Researcher: The target is adenine phosphoribosyltransferase from Candida.

Target sequence: MSDRVLEINALAKELKANLKQFPNFPKEGILFEDFLPIFTKPDLFNKLVKAFKLHVGEQKIDYVIGLESRGFLFGPTLALALNAGFVPVRKPGKLPGPTFKVEFQKEYGSDEFEIQQDVIPKGAKVLIVDDILATGGSAFGAGELAKKTGAEIVEYLFVMELDFLKGRDKLDAPVYTLFGGQEEKFTE

Starting minibinder: DELEDLIRRMEAVLRDIEALVREFQRMGAEGSDKLRIDINVLVYVWLDINADYREALAERARRRQ

Structure prediction before any mutation:
Amino acid sequence: MSDRVLEINALAKELKANLKQFPNFPKEGILFEDFLPIFTKPDLFNKLVKAFKLHVGEQKIDYVIGLESRGFLFGPTLALALNAGFVPVRKPGKLPGPTFKVEFQKEYGSDEFEIQQDVIPKGAKVLIVDDILATGGSAFGAGELAKKTGAEIVEYLFVMELDFLKGRDKLDAPVYTLFGGQEEKFTE
Amino acid sequence: DELEDLIRRMEAVLRDIEALVREFQRMGAEGSDKLRIDINVLVYVWLDINADYREALAERARRRQ
């Protein structure tokens, strides 16, 4: 196991250990582990960004595309760490100018996303980021928007992934989840 | 209607969470980290739908003024 991988796994372990527990939320019998404390503590927030930066390594990234709203929590800071631009994907009606639009199906409903036209140049290398990968629908929608700009999707990055729905199978570029650790498939 | 659909979606997510909580309780220590993460991801999904529900509820109230 490389030194980089060992360092990322140690960072992920520390970040997981700092989740705040809320018993009986949203209902009796559920233990929720909130990751908001990662963002309120600068040293933990730096470690989150560092873990993703180490994972990206020397890959050239032109833009980080972050999904509304929790992809905005770390997408811009990761973009700065990679010397890349940040471009938001938002729900309808929240972006000015002409936009590309996509409607997508999720396990628990459907939604629509937009990205501004003429911001990401054709052929740009992009990351798509959000905090969670659930059904894969929102990530798929963001991926379709990126393709409409003519960008090349290098990778999808998430903090956590819902394993049993296999949302990653909807995505046609590599998927990385920080709390998935090294047991995630290294595939070609 | 929109509010009823959002409630139905939140209830569906809660059913899935409750199933995973039962599985987590059944399994024991080392096999459960994946289930912990899955439960957390589903709670975030519930929070997203709840935010949409609250926005839709507020919008309905404004239209009735």

Modeller: All structures and binding outcomes here are computed, with no experimental measurement behind them.

Researcher: What does K34N/V45T do to the binder?

Modeller: It is predicted to bind more weakly, so the starting design remains the incumbent. Lys34, on helix 2, forms a salt bridge with target Asp163 that neutral asparagine cannot keep. Nearby Val45 rests against target Tyr108, which the more polar threonine only grazes. Either loss could matter.

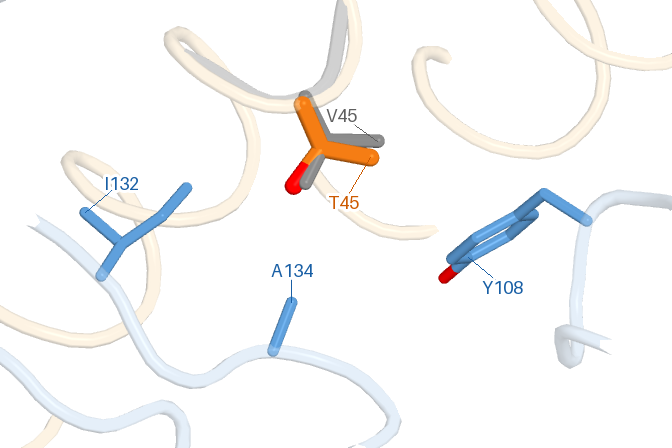
V45T beside target Tyr108, Ile132 and Ala134, with the old side chain gray, the new one orange and target residues blue. In every panel, a dashed line is a polar contact in that particular model; the description keeps to bonds found in a majority of the models.

Researcher: And L47F/D48E, further along helix 2?

Modeller: Binding is predicted to be worse, and the incumbent stays. Leu47 packs against target Phe25 and Phe32, while Asp48 pairs with target Arg70. Neither replacement holds a steady contact. Their chemistry is similar but both are larger, suggesting that fit matters here.

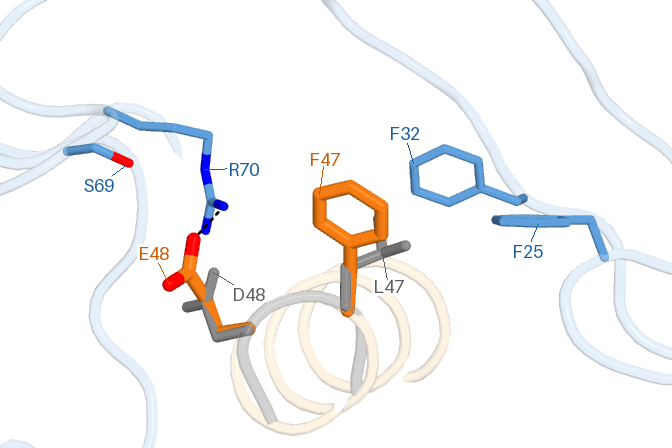
L47F/D48E with target Phe25, Phe32, Ser69 and Arg70.

Researcher: How does L14I/K34D fare?

Modeller: It is predicted to be tolerated, without displacing the incumbent. On helix 1, either side chain at 14 just brushes target Pro26, Lys27 and Ile30. Asp34 gives up the bridge to target Asp163, so that bridge looks dispensable, although a new contact between binder Val21 and target Ile30 may compensate.

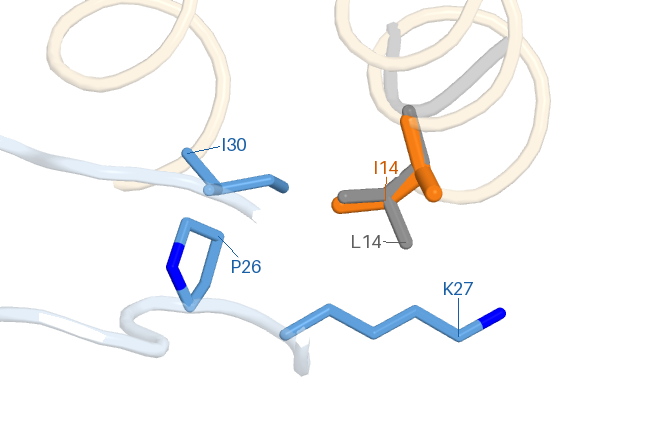
L14I near target Pro26, Lys27 and Ile30.

Researcher: What about L14A/L20Y, both on helix 1?

Modeller: This candidate is predicted to bind worse and is dropped. Ala14 loses leucine's faint contacts. Tyr20 keeps Leu20's packing on target Phe164 and adds Leu162, but binder Val43 leaves target Phe25, and binder Tyr44 leaves target Ile132. The replacements may be unsettling helix 2.

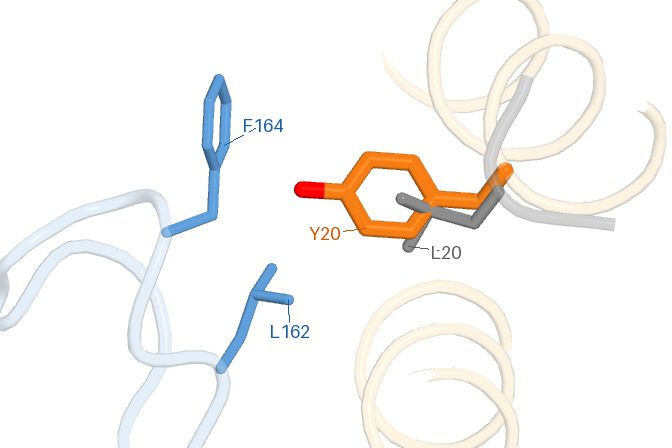
L20Y with target Leu162 and Phe164.

Researcher: What happens with R22Y/I49T?

Modeller: It is predicted to bind more tightly and becomes the incumbent. Arg22, on helix 1, has no lasting contact, whereas tyrosine offers both a hydroxyl and a ring, hydrogen-bonding to the backbone of target Glu28 and packing on Gly29 and Ile30. On helix 2, the smaller Thr49 settles against target Tyr108, which isoleucine only skims.

Helix 1 also changes its grip. Binder Leu6 and Met10 now meet target Tyr108, and Val13 meets target Glu107, while binder Ala12 and Asp16 release Tyr108. This candidate cannot separate the two replacements' contributions.

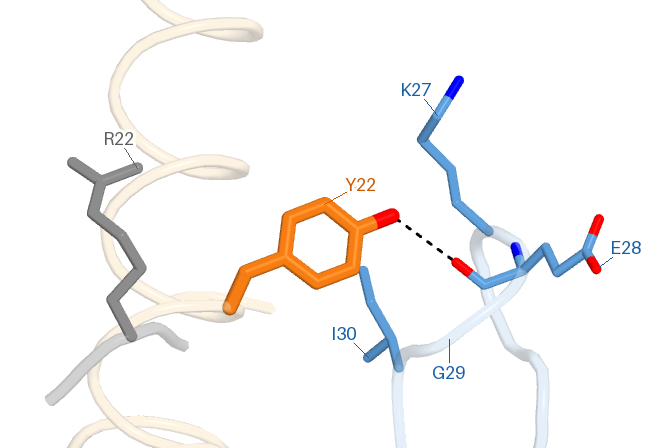
R22Y by target Lys27, Glu28, Gly29 and Ile30, with the old binder laid onto the new pose.

Researcher: Starting from that design, what does R9Y/M10W do?

Modeller: It is predicted to be severely damaging, so the incumbent stands. Binder Arg9 and Met10 both lie against target Tyr108, and Arg9 hydrogen-bonds to its backbone. The candidate has no reliable bound pose. Two bulky rings may not fit where flexible chains do.

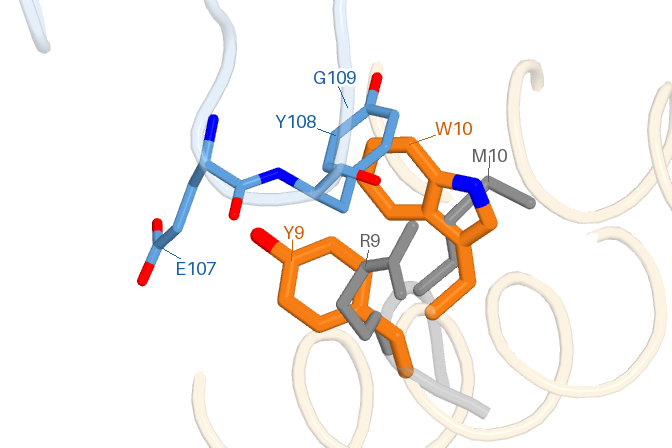
R9Y/M10W near target Glu107, Tyr108 and Gly109, with the variant laid onto the earlier design's pose.

Researcher: And D33E/I37F, early in helix 2?

Modeller: Much weaker binding is predicted, and neither is kept. Glu33 preserves aspartate's salt bridge to target Lys16. Ile37 packs on target Lys16, Met160 and Phe179, but phenylalanine trades the last two for Leu19, perhaps because its rigid ring fits poorly. Binder Leu6, Met10 and Val13 also lose their recently gained contacts.

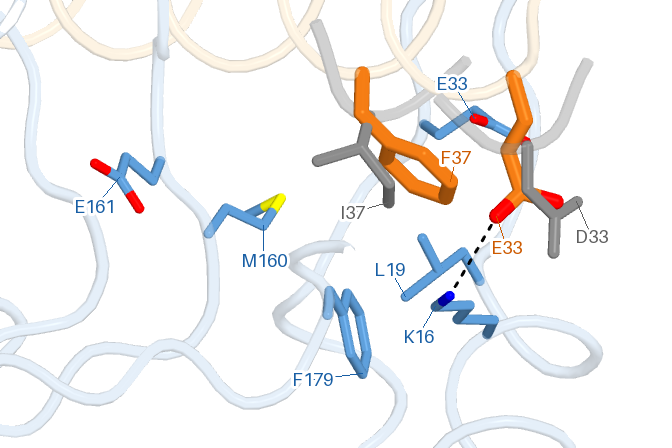
D33E/I37F with target Lys16, Leu19, Glu33, Met160 and Phe179.

Researcher: How about F24W/K34R?

Modeller: That is predicted to bind far worse, leaving the incumbent in place. Arg34 retains lysine's bridge to target Asp163 and adds packing. Phe24, on helix 1, leans on target Phe164, but the larger tryptophan finds no stable partner, making it the likelier cause. The contacts gained by binder Leu6, Met10 and Val13 disappear here too.

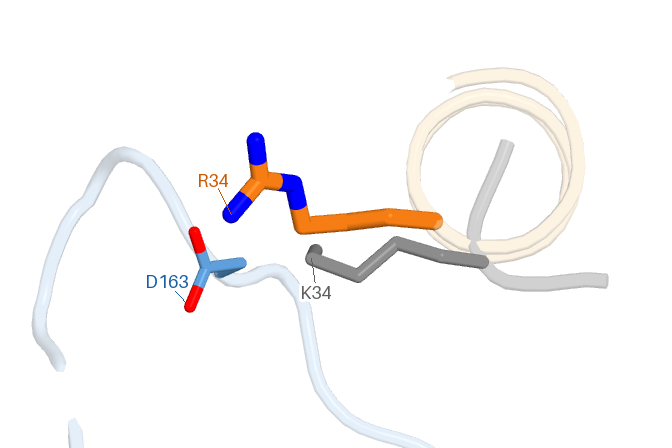
K34R beside target Asp163.

Researcher: What comes of D38A/V41A on helix 2?

Modeller: Predicted binding is essentially unchanged, so neither carries forward. Ala38 removes a negative charge near target Asp163 but loses most of aspartate's packing on target Leu162, effects that may cancel. Ala41 still reaches target Ile132, Met160 and Leu162, as valine does, so a methyl group seems enough for that hydrophobic patch.

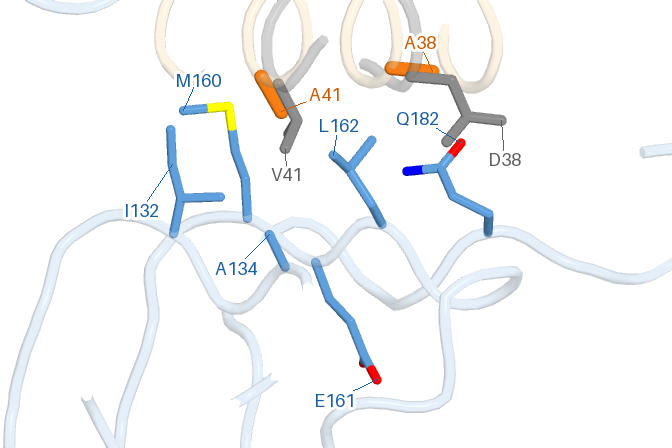
D38A/V41A among target Ile132, Met160, Leu162 and Gln182.

Researcher: And D33N/D52N?

Modeller: The pair is predicted to bind more weakly and is set aside. Asn33 loses the salt bridge to target Lys16. Further along helix 2, Asn52 keeps a hydrogen bond to target Tyr108, but loses aspartate's packing there and its bridge to target Lys106. The amides preserve shape, so charge probably matters at one or both positions.

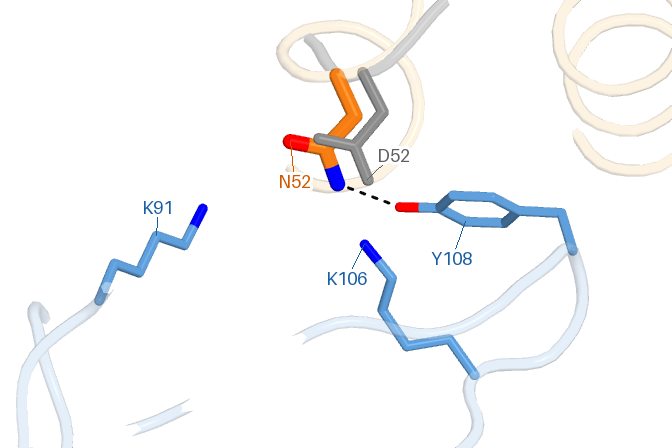
D52N with target Lys91, Lys106 and Tyr108.

Researcher: What does Q25L/W46I give?

Modeller: It is predicted to be highly damaging, and the incumbent holds. Gln25, on helix 1, hydrogen-bonds to the backbone of target Gly29 and Leu31. Leucine has no polar group for that and keeps only the packing on target Ile30. On helix 2, Trp46 covers target Pro26 and Lys27, which the smaller isoleucine does not. Binder Tyr22 also loses its packing, so the hold on this loop loosens in several places.

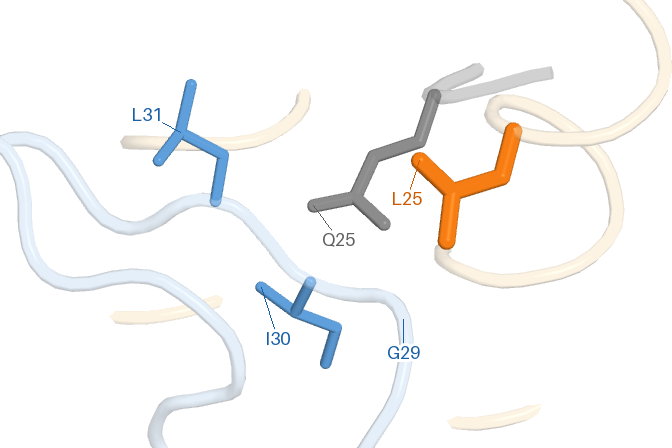
Q25L against target Gly29, Ile30 and Leu31.

Researcher: What about R36K/I37M on helix 2?

Modeller: The candidate is predicted to bind about equally well and is not adopted. Lys36 loses arginine's bridge to target Glu33 and its hydrogen bond to the target Lys16 backbone, though binder Asp52 gains a bridge to target Lys91. Flexible Met37 keeps isoleucine's packing on target Lys16, Met160 and Phe179.

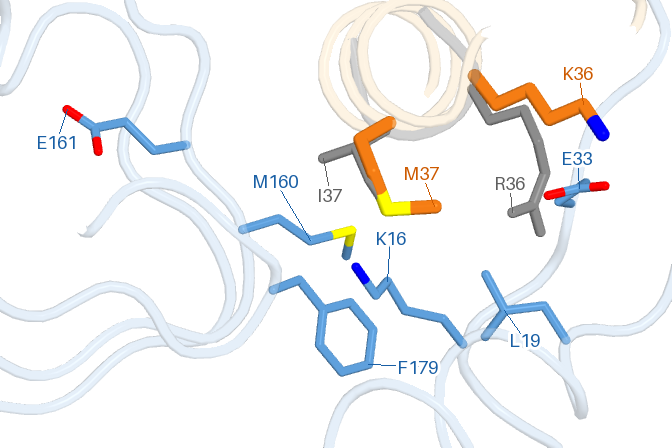
R36K/I37M with target Lys16, Glu33, Met160 and Phe179.

Researcher: And R36Q/V45Q?

Modeller: These are predicted to be tolerated, with no change of incumbent. Gln36 exchanges arginine's contacts for a hydrogen bond to the target Leu31 backbone and packing on target Glu33, so positive charge seems optional there. Gln45 packs on target Ala134, which valine scarcely reaches in the incumbent.

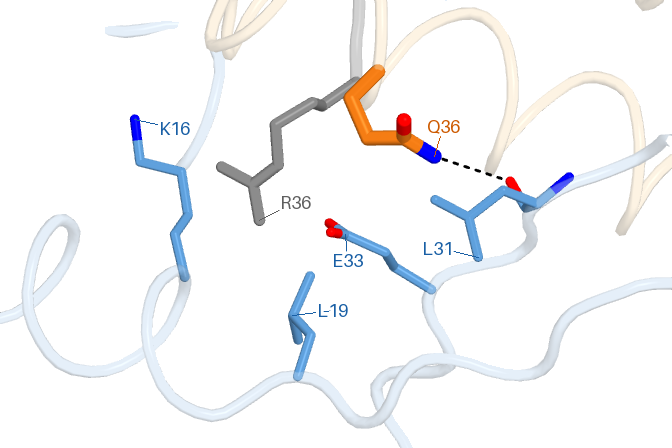
R36Q near target Lys16, Leu31 and Glu33.

Researcher: How does D33E/T49I compare?

Modeller: It is predicted to bind worse and is discarded. Glu33 again bridges to target Lys16. The restored Ile49 only grazes target Tyr108, and helix 1 slips back toward its starting contacts. That hints that Thr49 supports the newer grip, but the same slip appears with D33E/I37F, so glutamate could be responsible.

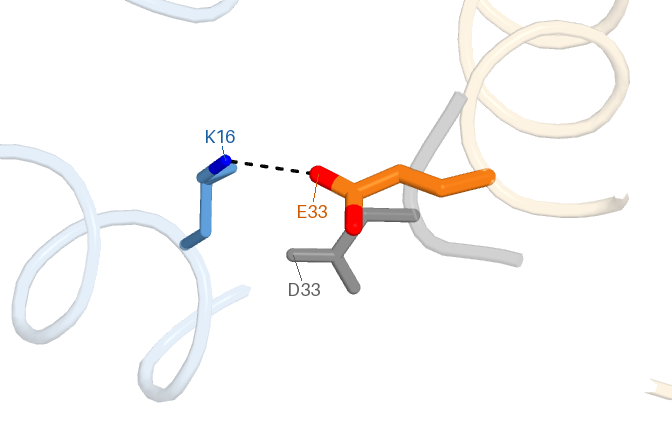
D33E beside target Lys16.

Researcher: What happens with Y22R/N40G?

Modeller: Little difference in binding is predicted, so the incumbent remains. Arg22 now hydrogen-bonds to the target Glu28 backbone, though without tyrosine's packing. Gly40, on helix 2, loses asparagine's hydrogen bond and packing with target Glu33. Neither original side chain looks essential.

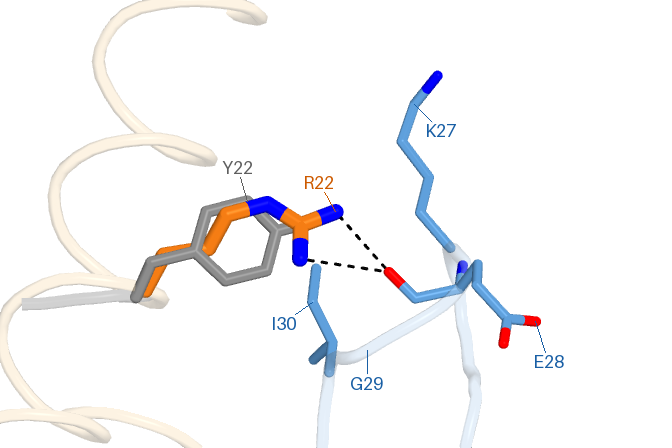
Y22R by target Lys27, Glu28, Gly29 and Ile30.

Researcher: And S32N/V41A?

Modeller: This candidate is predicted to be advantageous and becomes the incumbent. Neither serine nor asparagine at 32, in the binder's loop, makes steady target contact, and Ala41 keeps valine's three partners. Binder Leu20 gains packing on target Phe164, while binder Asn40 moves from target Glu33 to Asp34. Similar shifts accompany D38A/V41A without a gain, so the contacts do not explain the improvement.

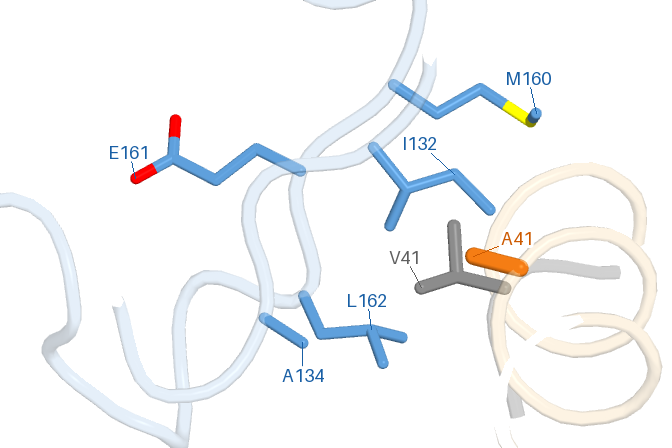
V41A among target Ile132, Ala134, Met160 and Leu162.

Researcher: Which design is best overall?

Modeller: That one, carrying R22Y/S32N/V41A/I49T. It is predicted to bind far more tightly than the start, with a confidently modelled interface.

Final sequence: DELEDLIRRMEAVLRDIEALVYEFQRMGAEGNDKLRIDINALVYVWLDTNADYREALAERARRRQ

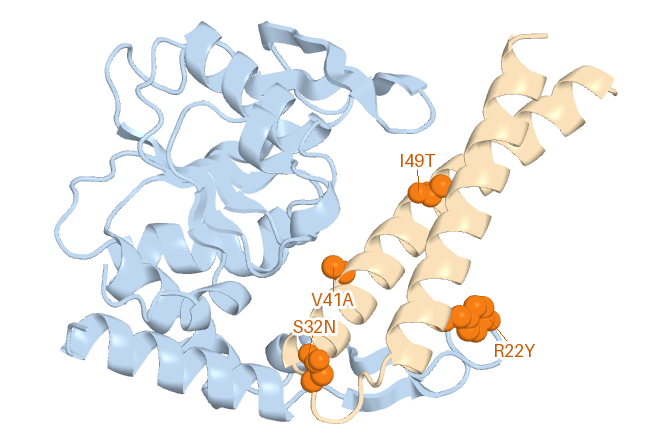
The final complex, with the target pale blue, the binder pale orange and side chains differing from the start as orange spheres.

Researcher: What does this target want from a binder?

Modeller: The predictions favor surrounding target Tyr108 with binder Leu6, Arg9, Met10, Thr49 and Asp52. Along the target loop from Phe25 to Leu31, they favor Gln25 for backbone hydrogen bonds, with Trp46 and Leu47 for packing. The target's hydrophobic surface around Met160 suits isoleucine or methionine at binder 37 and a small nonpolar residue at 41, while binder Phe24 meets target Phe164.

Binder Tyr44 stays against target Phe32 and Asp34, though no candidate replaces it. Aspartates at binder 48 and 52, and possibly 33, suit the target's basic side chains, whereas 34 and 36 look more permissive.

The predictions disfavor new or larger rings at binder 9, 10, 20, 24, 37 and 47, neutralizing Asp33 and Asp52 together, and replacing Gln25 and Trp46 with aliphatic residues. Because every replacement comes paired with another, each single-position preference remains an inference.